# A nanobody against glycine cleavage system protein H

The starting design is a nanobody set against glycine cleavage system protein H from Hydrogenophilus. All structures and changes in binding described here are computed predictions rather than experimental observations.

Target sequence: MQTTNAIADDRIYLPTHQWLQPEGEGLWRMGITPFAAEQLGDVVFVELPDREVRVNEDETLFVVESVKTASDVPAPVDLEVLDVNRALHDHPEWLNEAPLHHWIVLFRAEKPIDPEKCLTAETYAQRIAAER

Starting nanobody: QVQLQESGGGLVQPGGSLRLSCAASGTLSSKSVLGWYRQAPGKERELVASIMGDTLPNYAESVEGRFTISRDNVKNTLYLQMNSLKPEDTAMYYCRDSRSESWGQGTQVTVSS

The predicted pose of the binder on its target:
Amino acid sequence: MQTTNAIADDRIYLPTHQWLQPEGEGLWRMGITPFAAEQLGDVVFVELPDREVRVNEDETLFVVESVKTASDVPAPVDLEVLDVNRALHDHPEWLNEAPLHHWIVLFRAEKPIDPEKCLTAETYAQRIAAER
Amino acid sequence: QVQLQESGGGLVQPGGSLRLSCAASGTLSSKSVLGWYRQAPGKERELVASIMGDTLPNYAESVEGRFTISRDNVKNTLYLQMNSLKPEDTAMYYCRDSRSESWGQGTQVTVSS
């Protein structure tokens, strides 16, 4: 458990501590990393966006609240929300238990995902190690 | 860390075609995001196409339907096929892998009537 540096290599990562997993045809699943969950502490609420809304890059896409703080998670690109993981409304603690297994938003990217803003699993792990 | 080198630019008439190449010093990764950017004089660099793994690529609206990003894992090369070129496509073109820490020199595309 304490080695939350285990990072899945089937997806890319953002410096803001989210992961993006491609679904094809411009579709992406998004969640938070184990490092983000660790920094937040016990997650008590996830404020999910409505389906079919459009969100511009850097605007708040969803909010994760913990016993310690709330974290606004920005949209990584201009996007349309296609679906949200409603189970997280009833089970926000799943983000602490298995953040890599519980996606939060499924979206359609309206612009290309920028390689310069993305980190591979290896690069993300190195960044996390430096932040400790 | 991978190093990338752009080539294939040149002077072409409107409506023409070019294929840009981006040779990698190591293996192109299916686990990173690969992309092509362009920068016209006095303008900011903009991303025109990106691809990850076997997923379908994403394109900027200004090039959709005209440009195709692809990769050849045997040759470790990323391509940008540019068709129906317009004067507004004139720019220095750069490739990028999300593993890269710096930009290459780029390859110049000039579309003039």

Residues are numbered sequentially along each chain, not by an antibody convention. The nanobody's CDR1 reaches target Asp9 and Ile12, while CDR2 extends from the region of Pro22 to Pro112. CDR3 and the framework residues Tyr37, Leu47 and Trp103 meet the stretch from target Pro112 to Thr120. Each step mutates the nanobody and is compared with the incumbent, the best design so far.

Step 1. Asp97 to His, in CDR3, ranks far worse. The aspartate only grazes target Pro115, and the variant cannot be placed with confidence. So marginal a contact does not explain the loss, which may instead involve the shape of the loop.

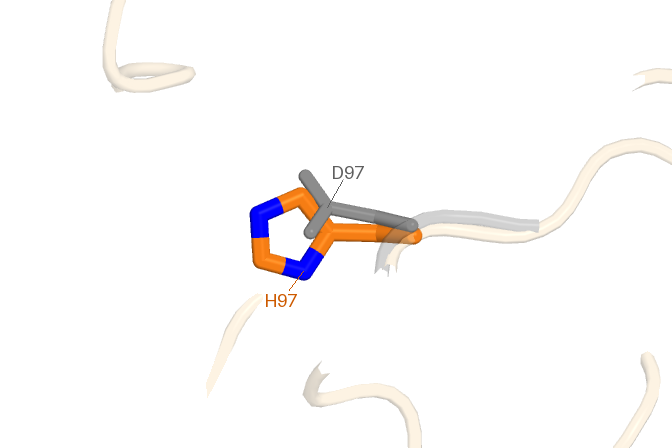
Asp97 to His laid onto the incumbent's pose, with the old side chain gray and the new orange; target residues, blue in these close-ups, are too distant to appear. In every panel, a dashed line is a polar contact in that particular model; the text counts only contacts that most of the models share.

Step 2. Met52 to Leu, in CDR2, also ranks far worse. Methionine lies against target Arg11, Ile12, Pro22 and Trp28, whereas leucine yields no reliable pose. Both are hydrophobic, so the shorter, branched side chain may be the wrong shape to span this patch.

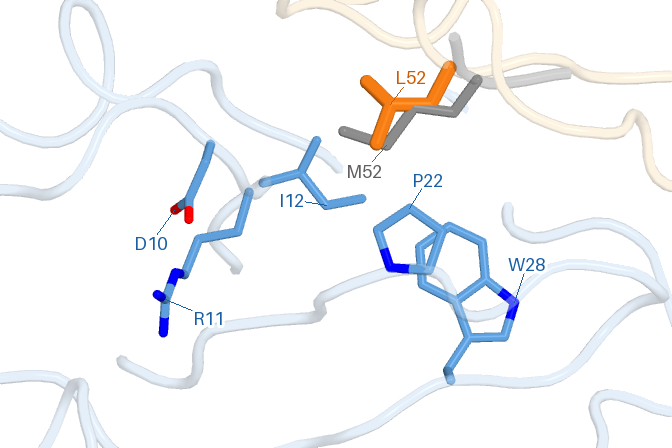
Met52 to Leu, with target Asp10, Arg11, Ile12, Pro22 and Trp28.

Step 3. With Lys31 to Leu, in CDR1, the design is predicted to bind more weakly. Lysine rests against target Asp9 and forms a salt bridge with it. The variant's placement is uncertain, but leucine cannot pair with a carboxylate, which plausibly contributes.

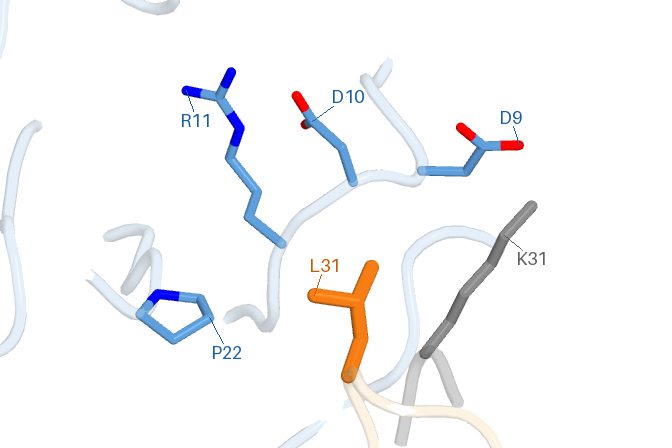
Lys31 to Leu, with target Asp9, Asp10, Arg11 and Pro22.

Step 4. Thr55 to Ser, in CDR2, ranks worse. Threonine touches target Pro22 and Gly24, and serine leaves the pose in doubt. The mutation removes only a methyl group, which may supply useful nonpolar contact here.

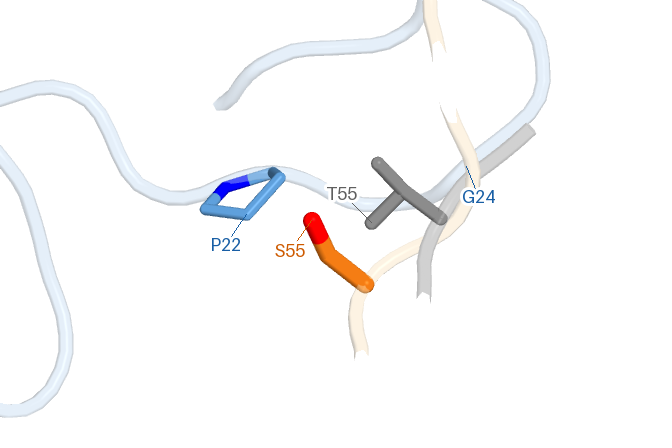
Thr55 to Ser, with target Pro22 and Gly24.

Step 5. Ser50 to Trp, in CDR2, gives weaker predicted binding. Serine sits against target Pro112 and hydrogen-bonds to the backbone of Ile113. No dependable pose emerges for tryptophan, whose indole is probably too large for so close an approach to the main chain.

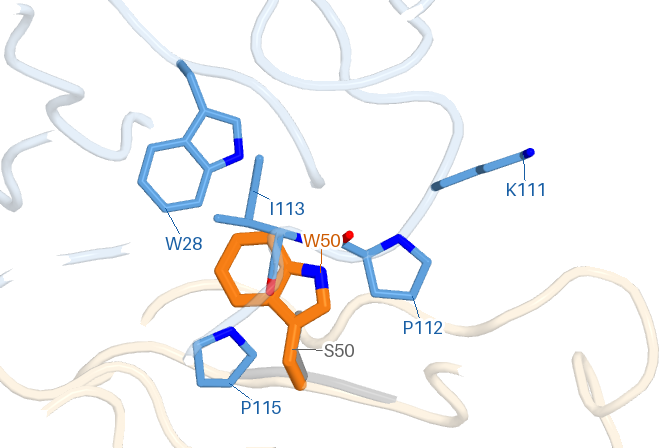
Ser50 to Trp laid onto the incumbent's pose, with target Trp28, Lys111, Pro112, Ile113 and Pro115.

Step 6. Lys31 to Arg ranks far worse. Arginine keeps the charge that lysine offers target Asp9, yet the complex is no longer confidently modelled. Together with the leucine result, this suggests that lysine's shape matters as well as its charge, though the contacts do not show how.

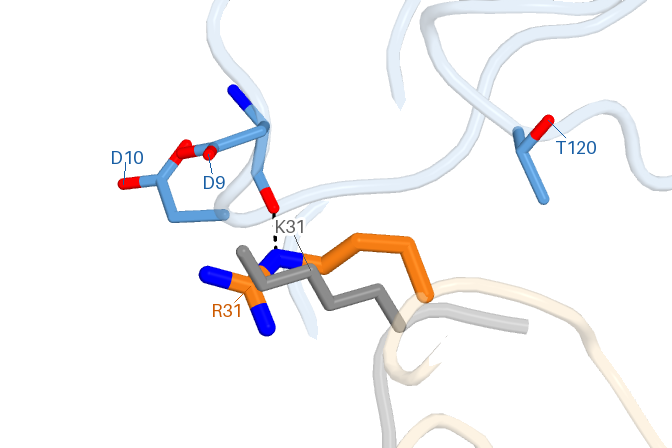
Lys31 to Arg, with target Asp9, Asp10 and Thr120.

Step 7. Ser32 to Asn, in CDR1, is predicted to bind more weakly. Serine merely brushes target Thr120, and the variant has no trustworthy placement. The contacts leave this loss unexplained.

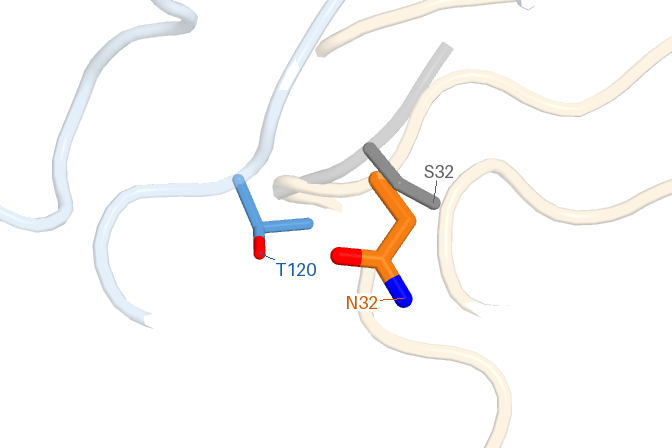
Ser32 to Asn, with target Thr120.

Step 8. Leu56 to Tyr, in CDR2, ranks better and is carried forward. Leucine leans on target Glu25, whereas tyrosine lies against Pro22 and Gly24. Proline and glycine often make good partners for a flat aromatic ring, a likely source of the gain. It comes even though nanobody Thr55 loses touch with target Pro22, and nanobody Arg96 with target Pro115.

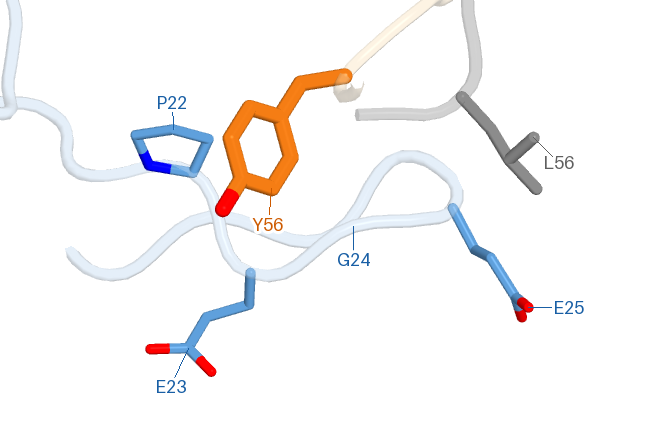
Leu56 to Tyr, with target Pro22, Glu23, Gly24 and Glu25.

Step 9. Tyr59 to Leu, in CDR2, ranks far worse than the new incumbent. Tyrosine makes only glancing contact with target Pro112, yet the pose becomes unreliable without it. The ring may support the nanobody's own structure, since its contact with the target hardly accounts for the result.

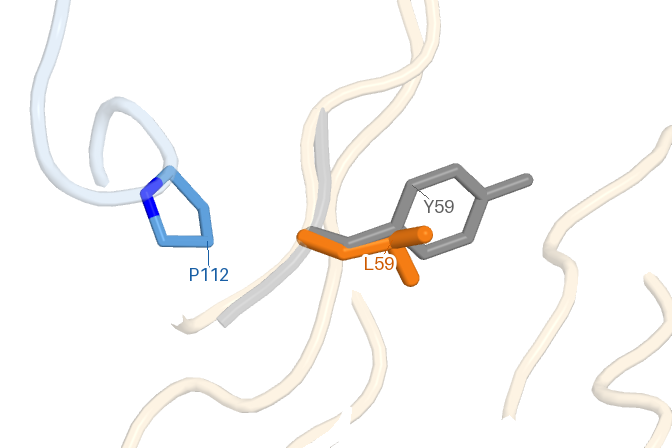
Tyr59 to Leu, with target Pro112.

Step 10. Ser50 to Tyr is predicted to bind far more weakly. The incumbent's serine still hydrogen-bonds to the backbone of target Ile113, while the variant finds no convincing placement. Tyrosine has a hydroxyl too, but holds it much farther out. As with tryptophan, excess bulk is the likely difficulty.

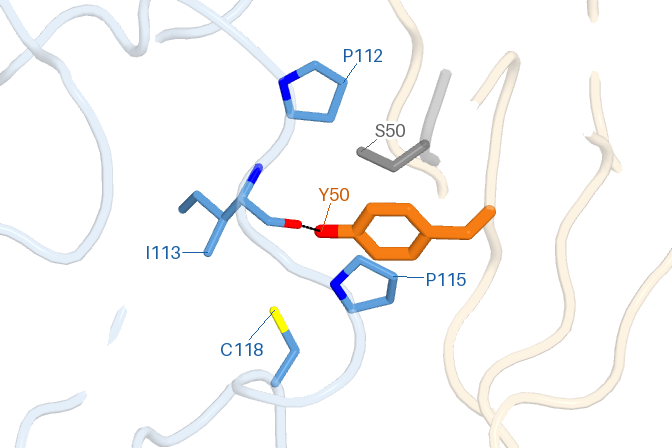
Ser50 to Tyr, with target Pro112, Ile113, Pro115 and Cys118.

Step 11. Ser98 to Gly, in CDR3, ranks worse. Serine fits against target Pro115 and Cys118, whereas glycine only skims Pro115. Removing even this small side chain probably leaves a gap, and may also loosen the loop.

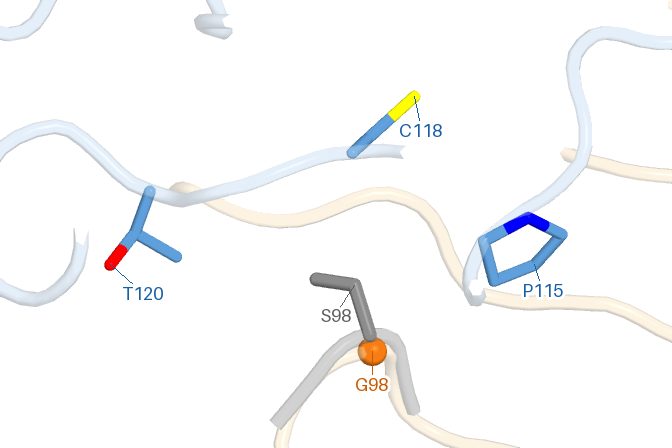
Ser98 to Gly, with target Pro115, Cys118 and Thr120.

Step 12. Arg96 to Tyr, in CDR3, ranks about the same, and the incumbent stays. Arginine contacts target Glu116 and forms a salt bridge with it; tyrosine gives up the bridge but covers both Pro115 and Glu116. Elsewhere, nanobody Arg99 gains a salt bridge to target Glu122, and Ser50 meets Pro115 but loses its hydrogen bond to Ile113. Nanobody Lys31 and Leu47 lose packing against target Asp9 and Asp114, respectively. These gains and losses appear to cancel.

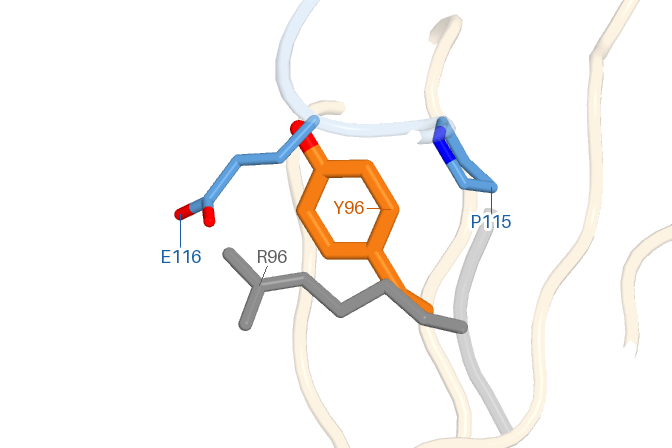
Arg96 to Tyr, with target Pro115 and Glu116.

Step 13. For Gly35 to Thr, in CDR1, predicted binding is far weaker. Glycine lies at the edge of contact with target Pro115, and threonine leaves the pose unresolved. A branched side chain may take up room needed by that proline or by neighbouring nanobody residues.

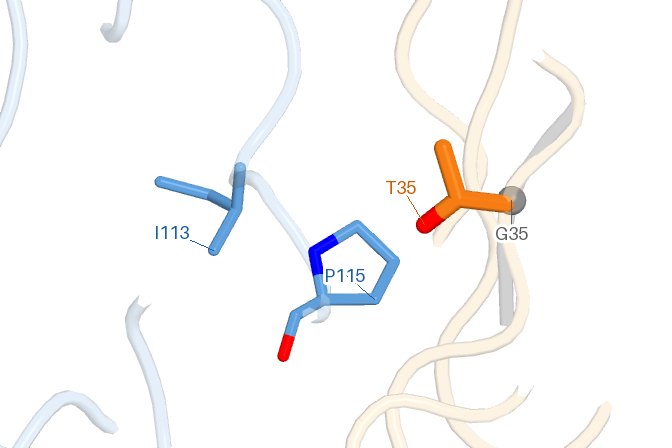
Gly35 to Thr laid onto the incumbent's pose, with target Ile113 and Pro115.

Step 14. Val33 to Gly, in CDR1, ranks far worse. Valine nestles among target Ile12, Pro115 and Cys118, and the glycine variant cannot be positioned reliably. The mutation presumably removes the nonpolar surface that fills this hydrophobic site.

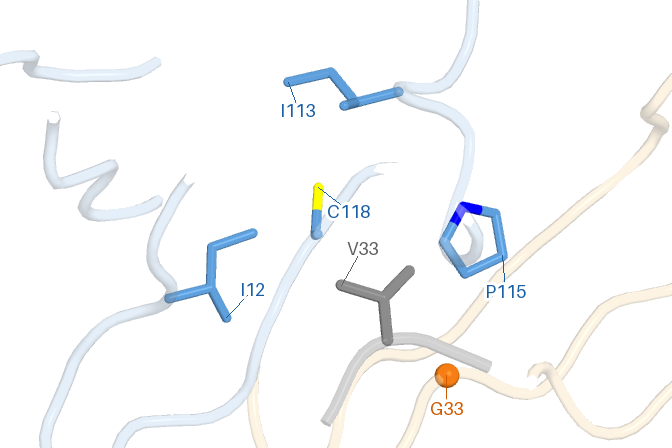
Val33 to Gly, with target Ile12, Ile113, Pro115 and Cys118.

Step 15. Met52 to Phe is predicted to bind more tightly and becomes the incumbent. Phenylalanine keeps methionine's contacts with target Arg11, Ile12 and Pro22, and adds Asp10, although Trp28 drops out of contact in this model. Since leucine fares so poorly here, the patch seems to reward reach and shape beyond hydrophobicity alone.

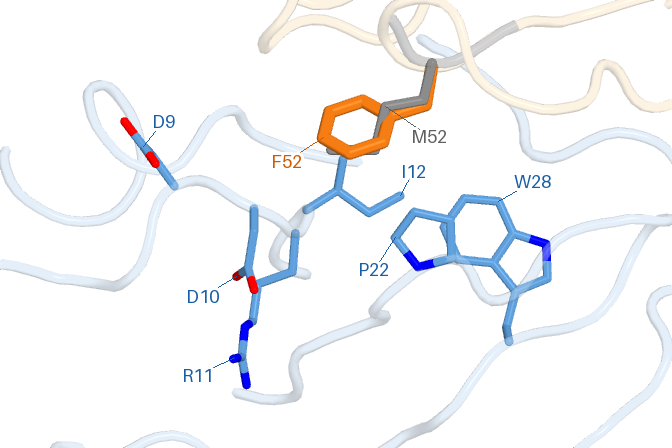
Met52 to Phe, with target Asp9, Asp10, Arg11, Ile12, Pro22 and Trp28.

Step 16. Val33 to Lys ranks far worse. The nanobody adopts a different pose, in which lysine abandons target Ile12, Pro115 and Cys118 for Thr120 and a salt bridge with Glu122. As with glycine, the likely cost is the loss of valine's hydrophobic fit, which the new ion pair does not repay.

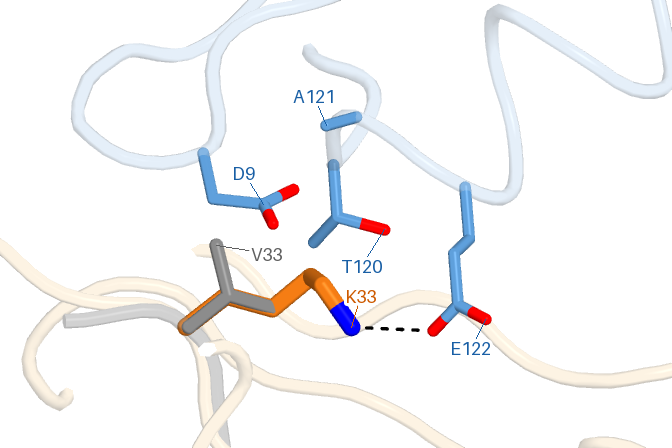
Val33 to Lys with the old nanobody laid onto the new pose, showing target Asp9, Thr120, Ala121 and Glu122.

Step 17. Asn58 to Gly, in CDR2, ranks far better and is kept. Asparagine presses against target Pro112, which glycine scarcely reaches. Added contact at this position therefore cannot explain the gain. Removing the amide may relieve crowding or spare a polar group from burial, but both are conjecture.

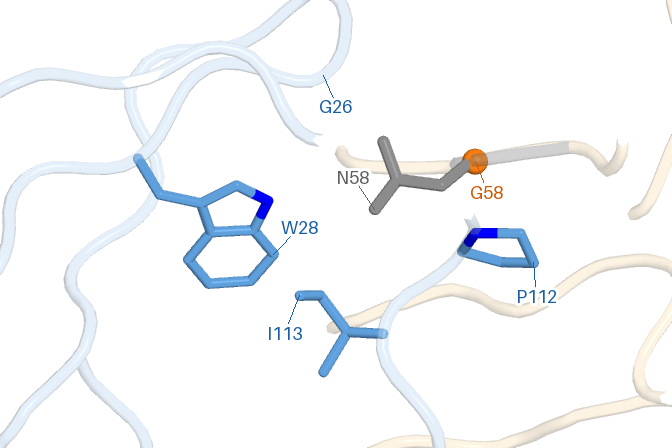
Asn58 to Gly, with target Gly26, Trp28, Pro112 and Ile113.

The best design overall carries Leu56 to Tyr, Met52 to Phe and Asn58 to Gly, all in CDR2. It ranks far better than the start, and its interface is predicted with confidence. In this model, Phe52 also reaches target Trp28.

Final nanobody: QVQLQESGGGLVQPGGSLRLSCAASGTLSSKSVLGWYRQAPGKERELVASIFGDTYPGYAESVEGRFTISRDNVKNTLYLQMNSLKPEDTAMYYCRDSRSESWGQGTQVTVSS

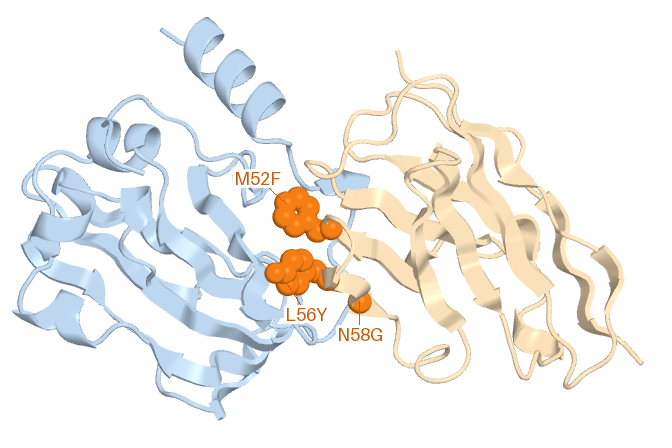
The final complex, with the target pale blue, the nanobody pale orange and the side chains that differ from the start as orange spheres.

For this target, the predictions favor aromatic rings at nanobody positions 52 and 56: phenylalanine across target Asp10, Arg11, Ile12, Pro22 and Trp28, and tyrosine over Pro22 and Gly24. They favor compact, nonpolar Val33 among target Ile12, Ile113, Pro115 and Cys118. Near the stretch from target Pro112 to Pro115, small residues do best: Gly35, Gly58, and Ser50 with its hydrogen bond to the Ile113 backbone. Ser98, beside target Pro115, is better left with its side chain.

Around this core, the predictions favor Lys31 paired with target Asp9, while position 96 accepts either arginine or tyrosine against Glu116. Framework Tyr37, Leu47 and Trp103 cover target Pro112 and Asp114 to Glu116, and Arg99 meets Thr120, but these positions are untested. The changes to avoid are bulk at 35 or 50, glycine or lysine at 33, leucine at 52, and even conservative replacements such as arginine at 31 or serine at 55. Ser32, Tyr59 and Asp97 also appear worth keeping, despite how little of the target they touch.